The target is a DUF732 domain-containing protein from Streptomyces, possibly a single domain of it, with the sequence: MTVRRPLAAILLLTATATACGSDKPDNSKPDNNPASIKNAAQEAVYADQAAKGDPGDLKGVTPSIVAEQGHHICKLLDQGQSVEDAAAQTRLGFSAKETGALIGAAPALCPQHGQAIDAWIAALGQ

The starting design is a 93-residue minibinder: NKKLKKLIKKLLEIIKILKEQELSKEEIEELKDEFMEEYKEYKKSGGSADILFSILMAFRMFYGMAFGIPPTPSQEEFYKKFKKSMEKVLKSN

This is the structural model for those sequences.
């Protein structure tokens, strides 16, 4: 009974330029819409959370730059890798402390993996 | 920035070695130690946090490849852009 459904491609939609409000420009809205603002806000939360986990290494990194690694982690998890495997891959270039912070902040970008990430972190603290 | 250029040159040298040579685990770890020495020197000099992090992401990609882990499309896309930035820094004398 193992069903591997192709995960829906991230359909951005995106309507674009129209900033807010459905009241106005139609298709343009989604790019200036809450979804685009939420994505930037999610990256800001990620960067803040990662920097709190390892301020000596991660403080001051621009949110979109540190979030590139966070999105990569989320993509590995979306593809079915365990949190442990995603952490092992991150560990190839980052210290244990950096890796823990980068993984631990990932729920800000991929909340669907939050339980698995929290379980992994709790297992480390044991 | 002299320390940044030295770090970038070291990174590109290591990337070339990792791509062209079959290395023992000890040799790969020695290359990592050489990279980390230059990384720490740039960081101590007040190096940019953005550049330091981007350099680690680039290093991670090629270090993983040395252990048989293929890069993801997003890692390749990141490196393609970051390589151009590194080349600009090397030419900025």
């Amino acid at each position: 009974m193992t069903v591997r459904r192709p995960l829906a491609a991230i359909l951005l939609l995106t309507a674009t330029a129209t900033a807010c409000g459905s009241d106005k420009p139609d298709n343009s809205k989604p790019d200036n819409n809450p979804a685009s603002i939420k994505n930037a806000a999610q990256e800001a939360v990620y960067a803040d959370q990662a920097a709190k986990g390892d301020p000596g290494d991660l403080k001051g990194v621009t949110p979109s730059i540190v979030a590139e690694q966070g999105h990569h982690i989320c993509k590995l998890l979306d593809q079915g890798q365990s949190v442990e495997d995603a952490a092992a891959q991150t560990r190839l270039g980052f210290s244990a402390k950096e890796t823990g912070a980068l993984i631990g902040a990932a729920p800000a970008l991929c909340p669907q993996h939050g339980q698995a990430i929290d379980a992994w972190i709790a297992a480390l603290g044991q | 920035n002299k320390k940044l250029k030295k770090l970038i040159k070291k990174l590109l040298e290591i990337i070339k070695i990792l791509k062209e040579q079959e290395l023992s685990k000890e040799e790969i770890e020695e290359l990592k130690d050489e990279f980390m020495e230059e990384y720490k020197e740039y960081k101590k000099s007040g190096g940019s946090a953005d550049i330091l992090f981007s350099i680690l992401m680039a290093f991670r990609m090629f270090y993983g490849m040395a252990f048989g882990i293929p890069p993801t499309p997003s890692q390749e896309e990141f490196y393609k852009k970051f390589k151009k930035s590194m080349e600009k820094v090397l030419k900025s004398n």

The site spans target helices and loops, chiefly from Pro55 to Lys75 and from Gln89 to Leu102. On the binder's third helix, Phe53 lies in a largely hydrophobic patch formed by target Leu58, Val61, Ile65, Val66, Gln69, Phe94 and Leu102. To either side, binder Asp50 hydrogen-bonds to target Thr62, and binder Arg60 to target His72. All structures and binding outcomes described here are computed rather than measured. Each trial alters the best design so far, called the template.

## Trial 1: Met57

Isoleucine in place of Met57 is predicted to weaken binding. The methionine, on helix 3, lies against target Glu68, Gln69 and Phe94, whereas isoleucine keeps only Glu68 and the binder shifts. A shorter, branched side chain probably cannot span this surface.

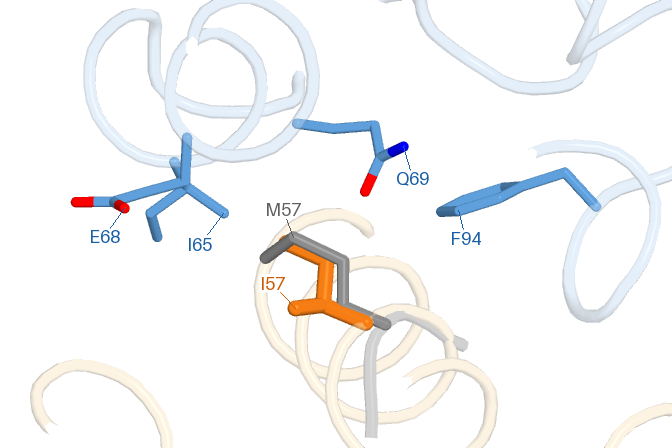
Isoleucine (orange) in place of binder Met57 (gray), with target Ile65, Glu68, Gln69 and Phe94 (blue). Only one of the repeated predictions is pictured each time, with dashes for its possible hydrogen bonds; the description keeps to bonds found in a majority of the models.

## Trial 2: Ala49, Phe53 and Phe59

With valine in place of Ala49, tryptophan in place of Phe53 and methionine in place of Phe59, the design ranks far lower. It has no reliable placement on the target. Tryptophan may be too large for the hydrophobic patch, although these helix 3 replacements cannot be judged separately.

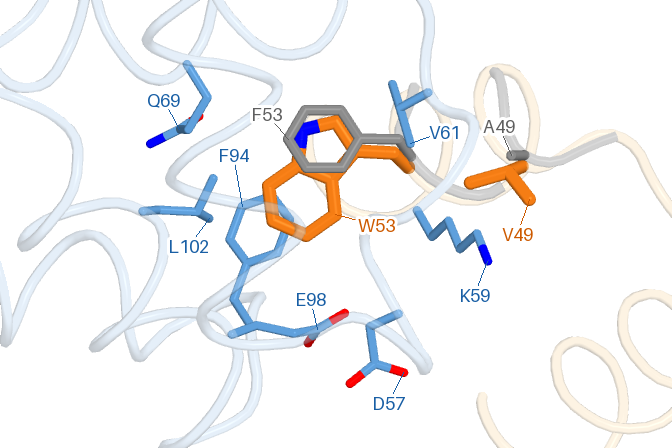
Trp53 and Val49 laid onto the template pose, near target Val61, Gln69, Phe94 and Leu102.

## Trial 3: Met36

Tyrosine in place of Met36 scores below the template. Methionine, on helix 2, makes no lasting contact, while tyrosine hydrogen-bonds to the backbone of target Gly93. Binder Arg60, however, loses its packing against target Leu92, which may outweigh the new bond.

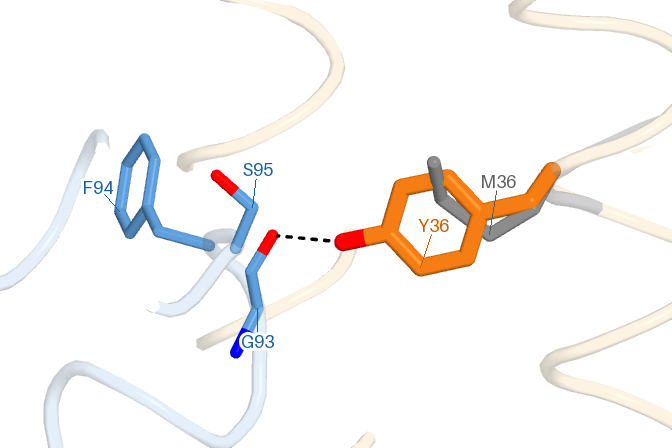
Tyr36 near target Gly93, Phe94 and Ser95, with the template laid onto the new pose.

## Trial 4: Ala49, Asp50 and Glu76

Lysine in place of Ala49, glutamate in place of Asp50 and isoleucine in place of Glu76 greatly reduce predicted binding. No dependable complex emerges. Asp50 bonds to both the backbone and side chain of target Thr62, a geometry the longer glutamate might spoil, but that replacement is not isolated.

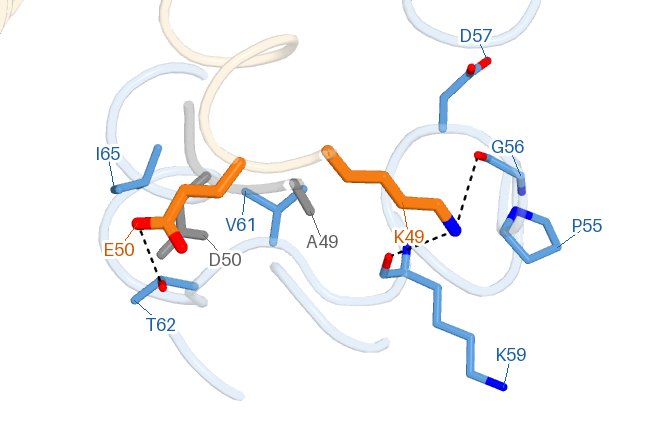
Glu50 and Lys49 near target Gly56, Lys59, Thr62 and Ile65.

## Trial 5: Met57

Phenylalanine in place of Met57 ranks far lower than the template. The binder's position becomes uncertain, so its contacts cannot be read. Taken with isoleucine, this suggests that the surface at target Glu68, Gln69 and Phe94 needs methionine's flexibility as well as its hydrophobicity.

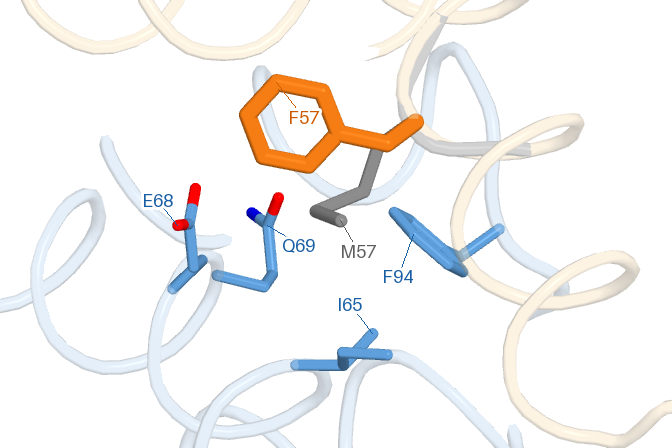
Phe57 superimposed on the template pose, beside target Ile65, Glu68, Gln69 and Phe94.

## Trial 6: Ala49, Tyr63 and Lys84

Aspartate in place of Ala49, phenylalanine in place of Tyr63 and asparagine in place of Lys84 are predicted to weaken binding sharply. Residue 49 still rests on target Gly60 and Val61, residue 63 largely loses target Leu92, and residue 84 stays outside the interface. These modest changes do not readily explain the drop, though a carboxylate may be unwelcome near the target loop's backbone carbonyls.

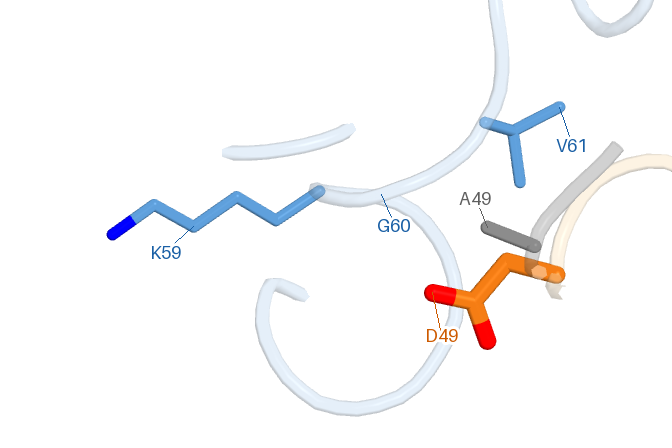
Aspartate in place of Ala49, beside target Lys59, Gly60 and Val61.

## Trial 7: Phe67, Ser74 and Glu76

Leucine in place of Phe67, glutamate in place of Ser74 and isoleucine in place of Glu76 are predicted to strengthen binding. None of the old residues steadily engages the target. Glu74, on helix 4, now forms a salt bridge with target Lys75, while Leu67 grazes target Leu92 and Ile76 makes no lasting contact. The charge pair is a plausible but unisolated cause. All three replacements enter the template.

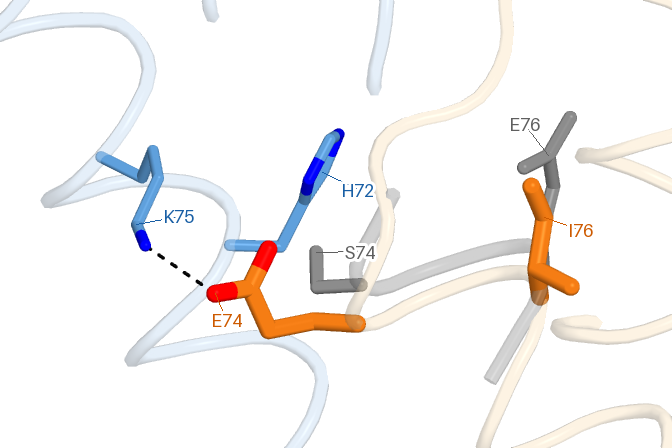
Glu74 and Ile76, with target His72 and Lys75.

## Trial 8: Asp50, Phe53 and Tyr63

A variant with alanine in place of Asp50, leucine in place of Phe53 and histidine in place of Tyr63 scores far below the template. Its binding mode is unresolved. Alanine cannot reproduce aspartate's hydrogen bonds to target Thr62, and leucine offers the hydrophobic patch less surface, so several losses may combine.

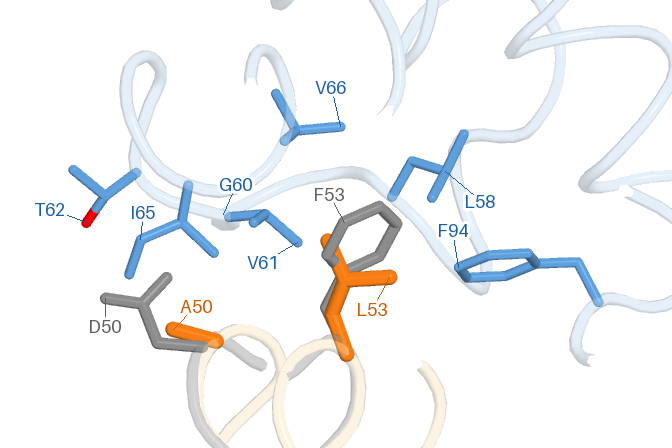
Leu53 and Ala50 laid onto the template pose, near target Val61, Thr62, Ile65 and Phe94.

## Trial 9: Ser54, Leu56 and Glu74

With lysine in place of Ser54, alanine in place of Leu56 and isoleucine in place of Glu74, predicted binding is much reduced. Lys54 leans on target Ile65, and Ala56 keeps target Phe94 while adding Gly93. Ile74 meets target His71 but gives up the salt bridge to Lys75. The new contacts apparently do not compensate for the lost charge pair and leucine's bulk.

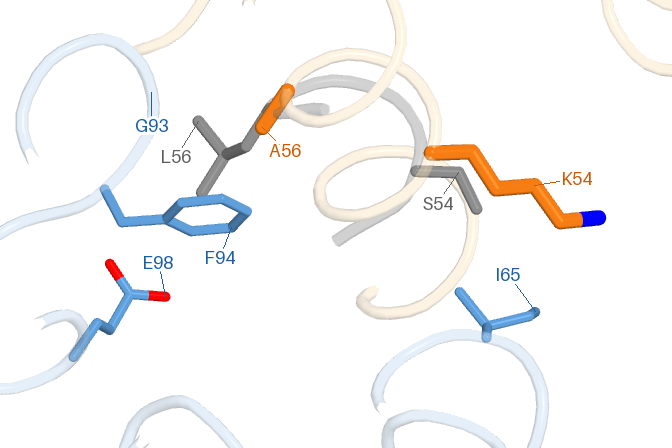
Ala56 and Lys54, with target Ile65, Gly93, Phe94 and Glu98.

## Trial 10: Leu56

Phenylalanine in place of Leu56 is predicted to weaken binding severely. Leucine sits against target Phe94, whereas the variant cannot be placed with confidence. There is probably too little room here for a larger, rigid ring.

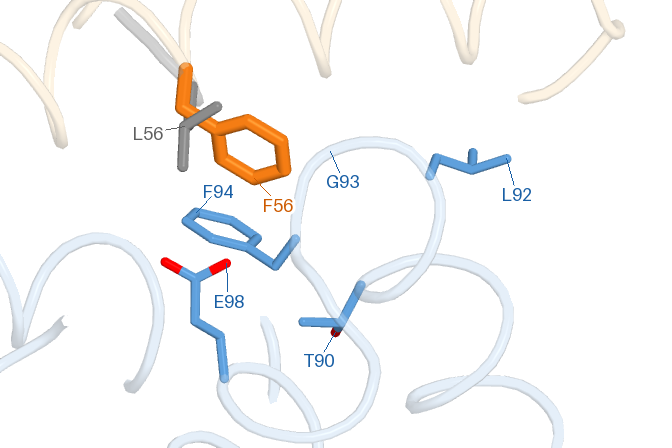
Phe56 overlaid on the template pose, near target Leu92, Gly93 and Phe94.

## Trial 11: Ala49, Phe53 and Phe78

The combination of glutamate in place of Ala49, glycine in place of Phe53 and valine in place of Phe78 ranks far lower. No trustworthy pose results. Glycine leaves the hydrophobic patch without its ring, a likely cost, but the changes facing target Val61 and Glu68 may also contribute.

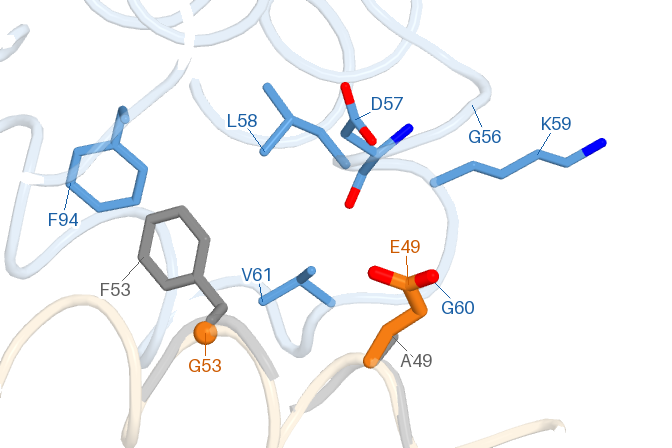
Gly53 and Glu49 laid onto the template pose, near target Leu58, Gly60, Val61 and Phe94.

## Trial 12: Phe78

On its own, valine in place of Phe78 scores far below the template. This helix 4 position still touches target Glu68, but the binder moves and its Glu74 no longer packs against target Lys75. The large ring may help to hold helix 4 in position.

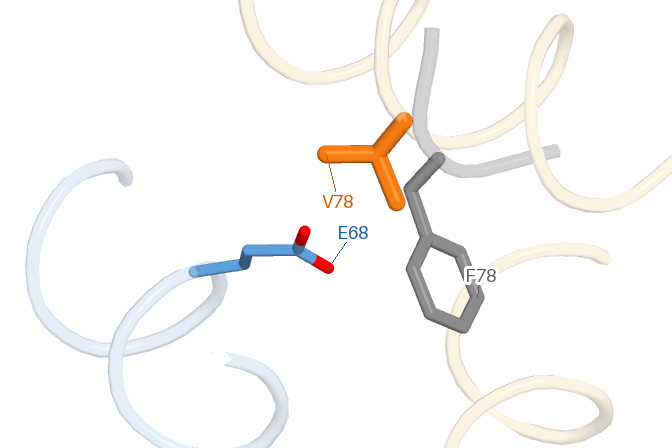
Valine in place of Phe78, beside target Glu68.

## Trial 13: Asp50, Phe53 and Leu56

Asparagine in place of Asp50, arginine in place of Phe53 and phenylalanine in place of Leu56 reduce predicted binding steeply. The arrangement of the complex is uncertain. Phe56 alone already has such an effect, so this trial says little about the others, although arginine's charge seems ill suited to the hydrophobic patch.

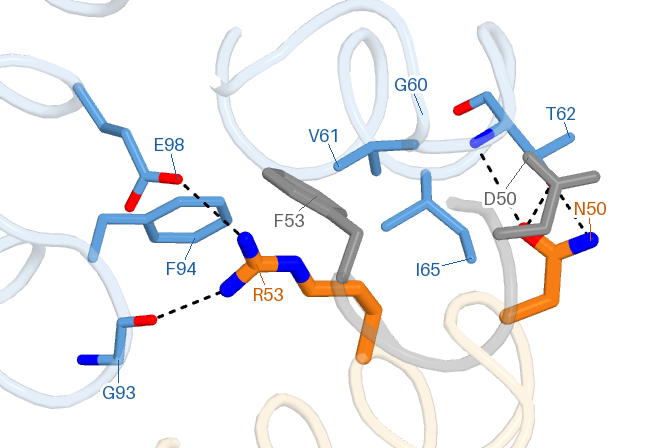
Arg53 and Asn50 near target Val61, Thr62, Ile65 and Phe94.

## Trial 14: Met57

Isoleucine in place of Met57, now in the template from trial 7, ranks lower. This time it keeps target Gln69 and loses Glu68 and Phe94. The pose shifts, parting binder Arg60 from target Thr90 and binder Gln75 from target His72. Both isoleucine variants lose this position's contact with Phe94, suggesting that reach matters.

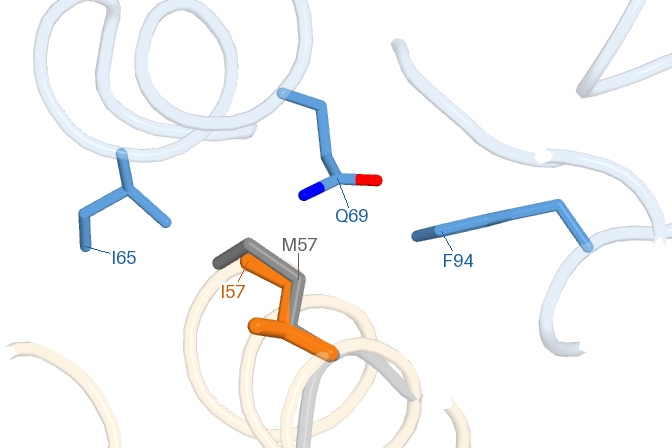
Ile57 near target Ile65, Gln69 and Phe94, with the template laid onto the new pose.

## Trial 15: Ala49

With lysine in place of Ala49, predicted binding is improved. The template's alanine touches only target Val61, whereas lysine also lies along Gly60 and hydrogen-bonds to the backbone of Gly56 and Lys59. Its long chain presumably carries the amino group to carbonyls there. Binder Gln75 also gains a hydrogen bond to target His72. Lys49 joins the template, and its result suggests that the loss in trial 4 comes from Glu50, since Ile76 is also present here.

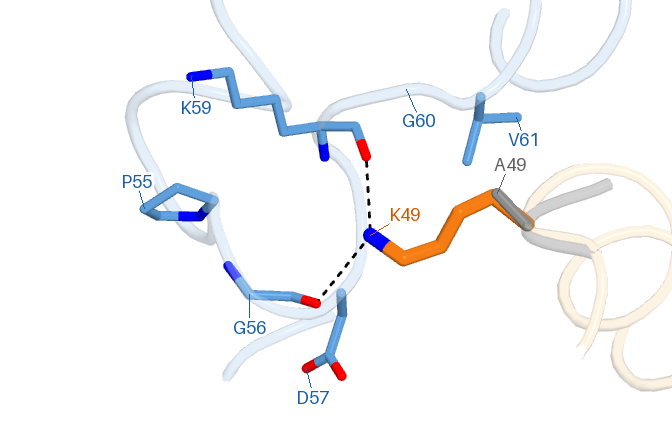
Lysine in place of Ala49, with target Gly56, Lys59, Gly60 and Val61.

## Trial 16: Phe53, Pro70 and Glu74

Leucine in place of Phe53, with serine in place of both Pro70 and Glu74, scores far below the template. Leu53 retains target Ile65, Val66 and Phe94 but loses Leu58, Val61, Gln69 and Leu102. Ser74 cannot form the salt bridge to target Lys75, and loop residue 70 stays out of steady contact. The binder shifts, separating its Met57 from target Phe94. Poorer filling of the patch and the lost charge pair may both matter.

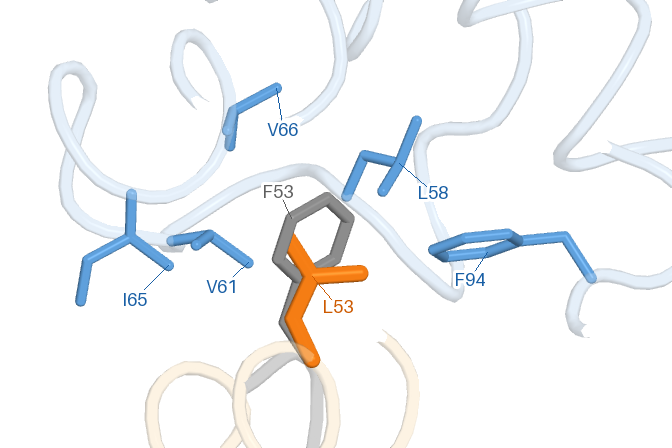
Leu53 among target Leu58, Val61, Ile65, Val66 and Phe94, with the template laid onto the new pose.

## Trial 17: Ser54

Lysine in place of Ser54 is predicted to weaken binding. It packs against target Ile65, which serine only brushes, but binder Met57 loses target Gln69. Target His72 also loses its packing with binder Thr72 and its hydrogen bond to binder Gln75. Extra bulk here seems to disturb the interface further along.

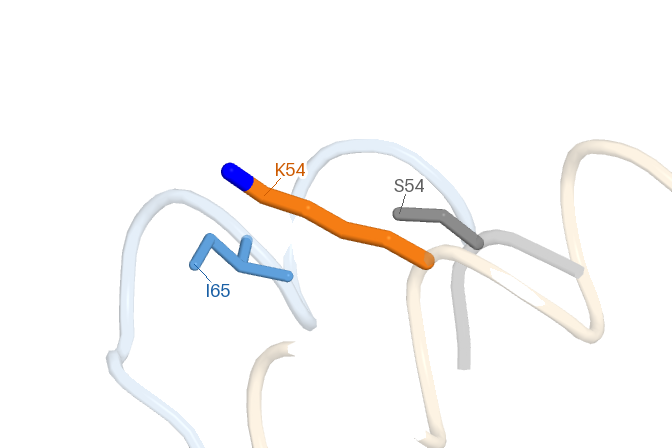
Lysine in place of Ser54, beside target Ile65.

## Trial 18: Met36, Arg60 and Gly64

With tyrosine in place of Met36, glycine in place of Arg60 and alanine in place of Gly64, the design ranks higher. Glycine gives up arginine's hydrogen bonds to target Gln69 and His72 and most of its packing around Thr90 to Phe94, while Ala64 only skims the target. In exchange, Tyr36 bonds to the backbone of target Gly93, binder Lys32 bonds to that of target Arg91 and Leu92, and binder Leu67 settles against Leu92. Because Tyr36 alone ranks lower in trial 3, removing arginine may let helix 2 engage this stretch better, though the templates also differ. All three replacements are kept.

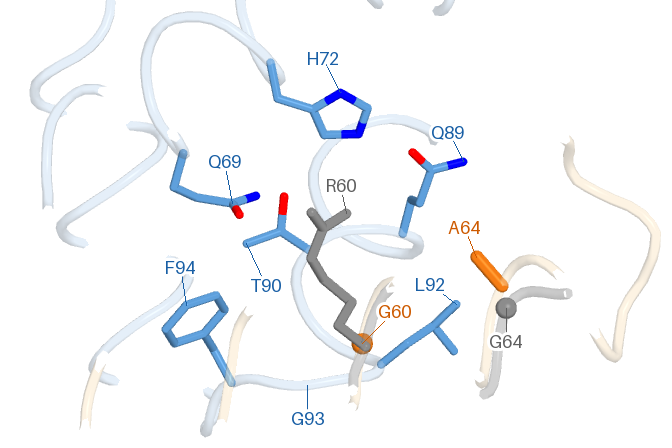
Binder Gly60 and Ala64, with target Gln69, His72, Gln89, Leu92 and Gly93.

## What the target favors

The best design, from trial 18, ranks far higher than the start and carries Tyr36, Lys49, Gly60, Ala64, Leu67, Glu74 and Ile76. Its interface is predicted with confidence, and its sequence is: NKKLKKLIKKLLEIIKILKEQELSKEEIEELKDEFYEEYKEYKKSGGSKDILFSILMAFGMFYAMALGIPPTPEQIEFYKKFKKSMEKVLKSN

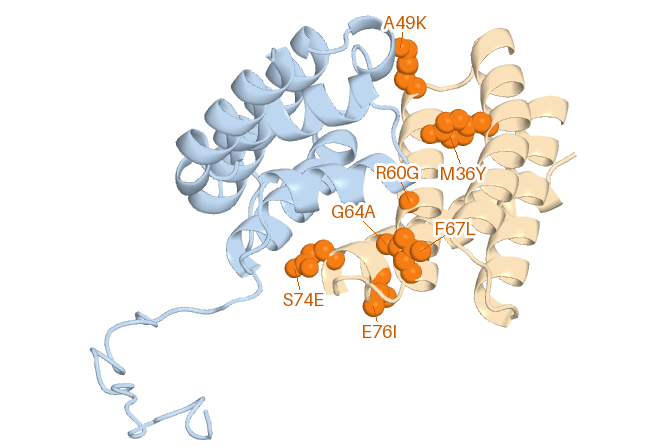
The final complex, with the target pale blue, the binder pale orange and side chains that differ from the start as orange spheres.

The predictions favor an interface carried by binder helix 3, with phenylalanine at 53 filling the hydrophobic patch, leucine at 56 and flexible methionine at 57 against target Phe94, and a short aspartate at 50 bonding to target Thr62. Around this core they favor side chains that hydrogen-bond to target backbone: lysine at 49 and, in the company of small residues at 60 and 64, tyrosine at 36 and lysine at 32. On helix 4 they favor a large ring at 78 and an acidic residue at 74, opposite target Lys75.

Single replacements argue against phenylalanine at 56 or 57, isoleucine at 57, lysine at 54, valine at 78 and tyrosine alone at 36. Combined replacements suggest, less directly, avoiding an acid at 49 and any change to Asp50, Phe53 or Glu74.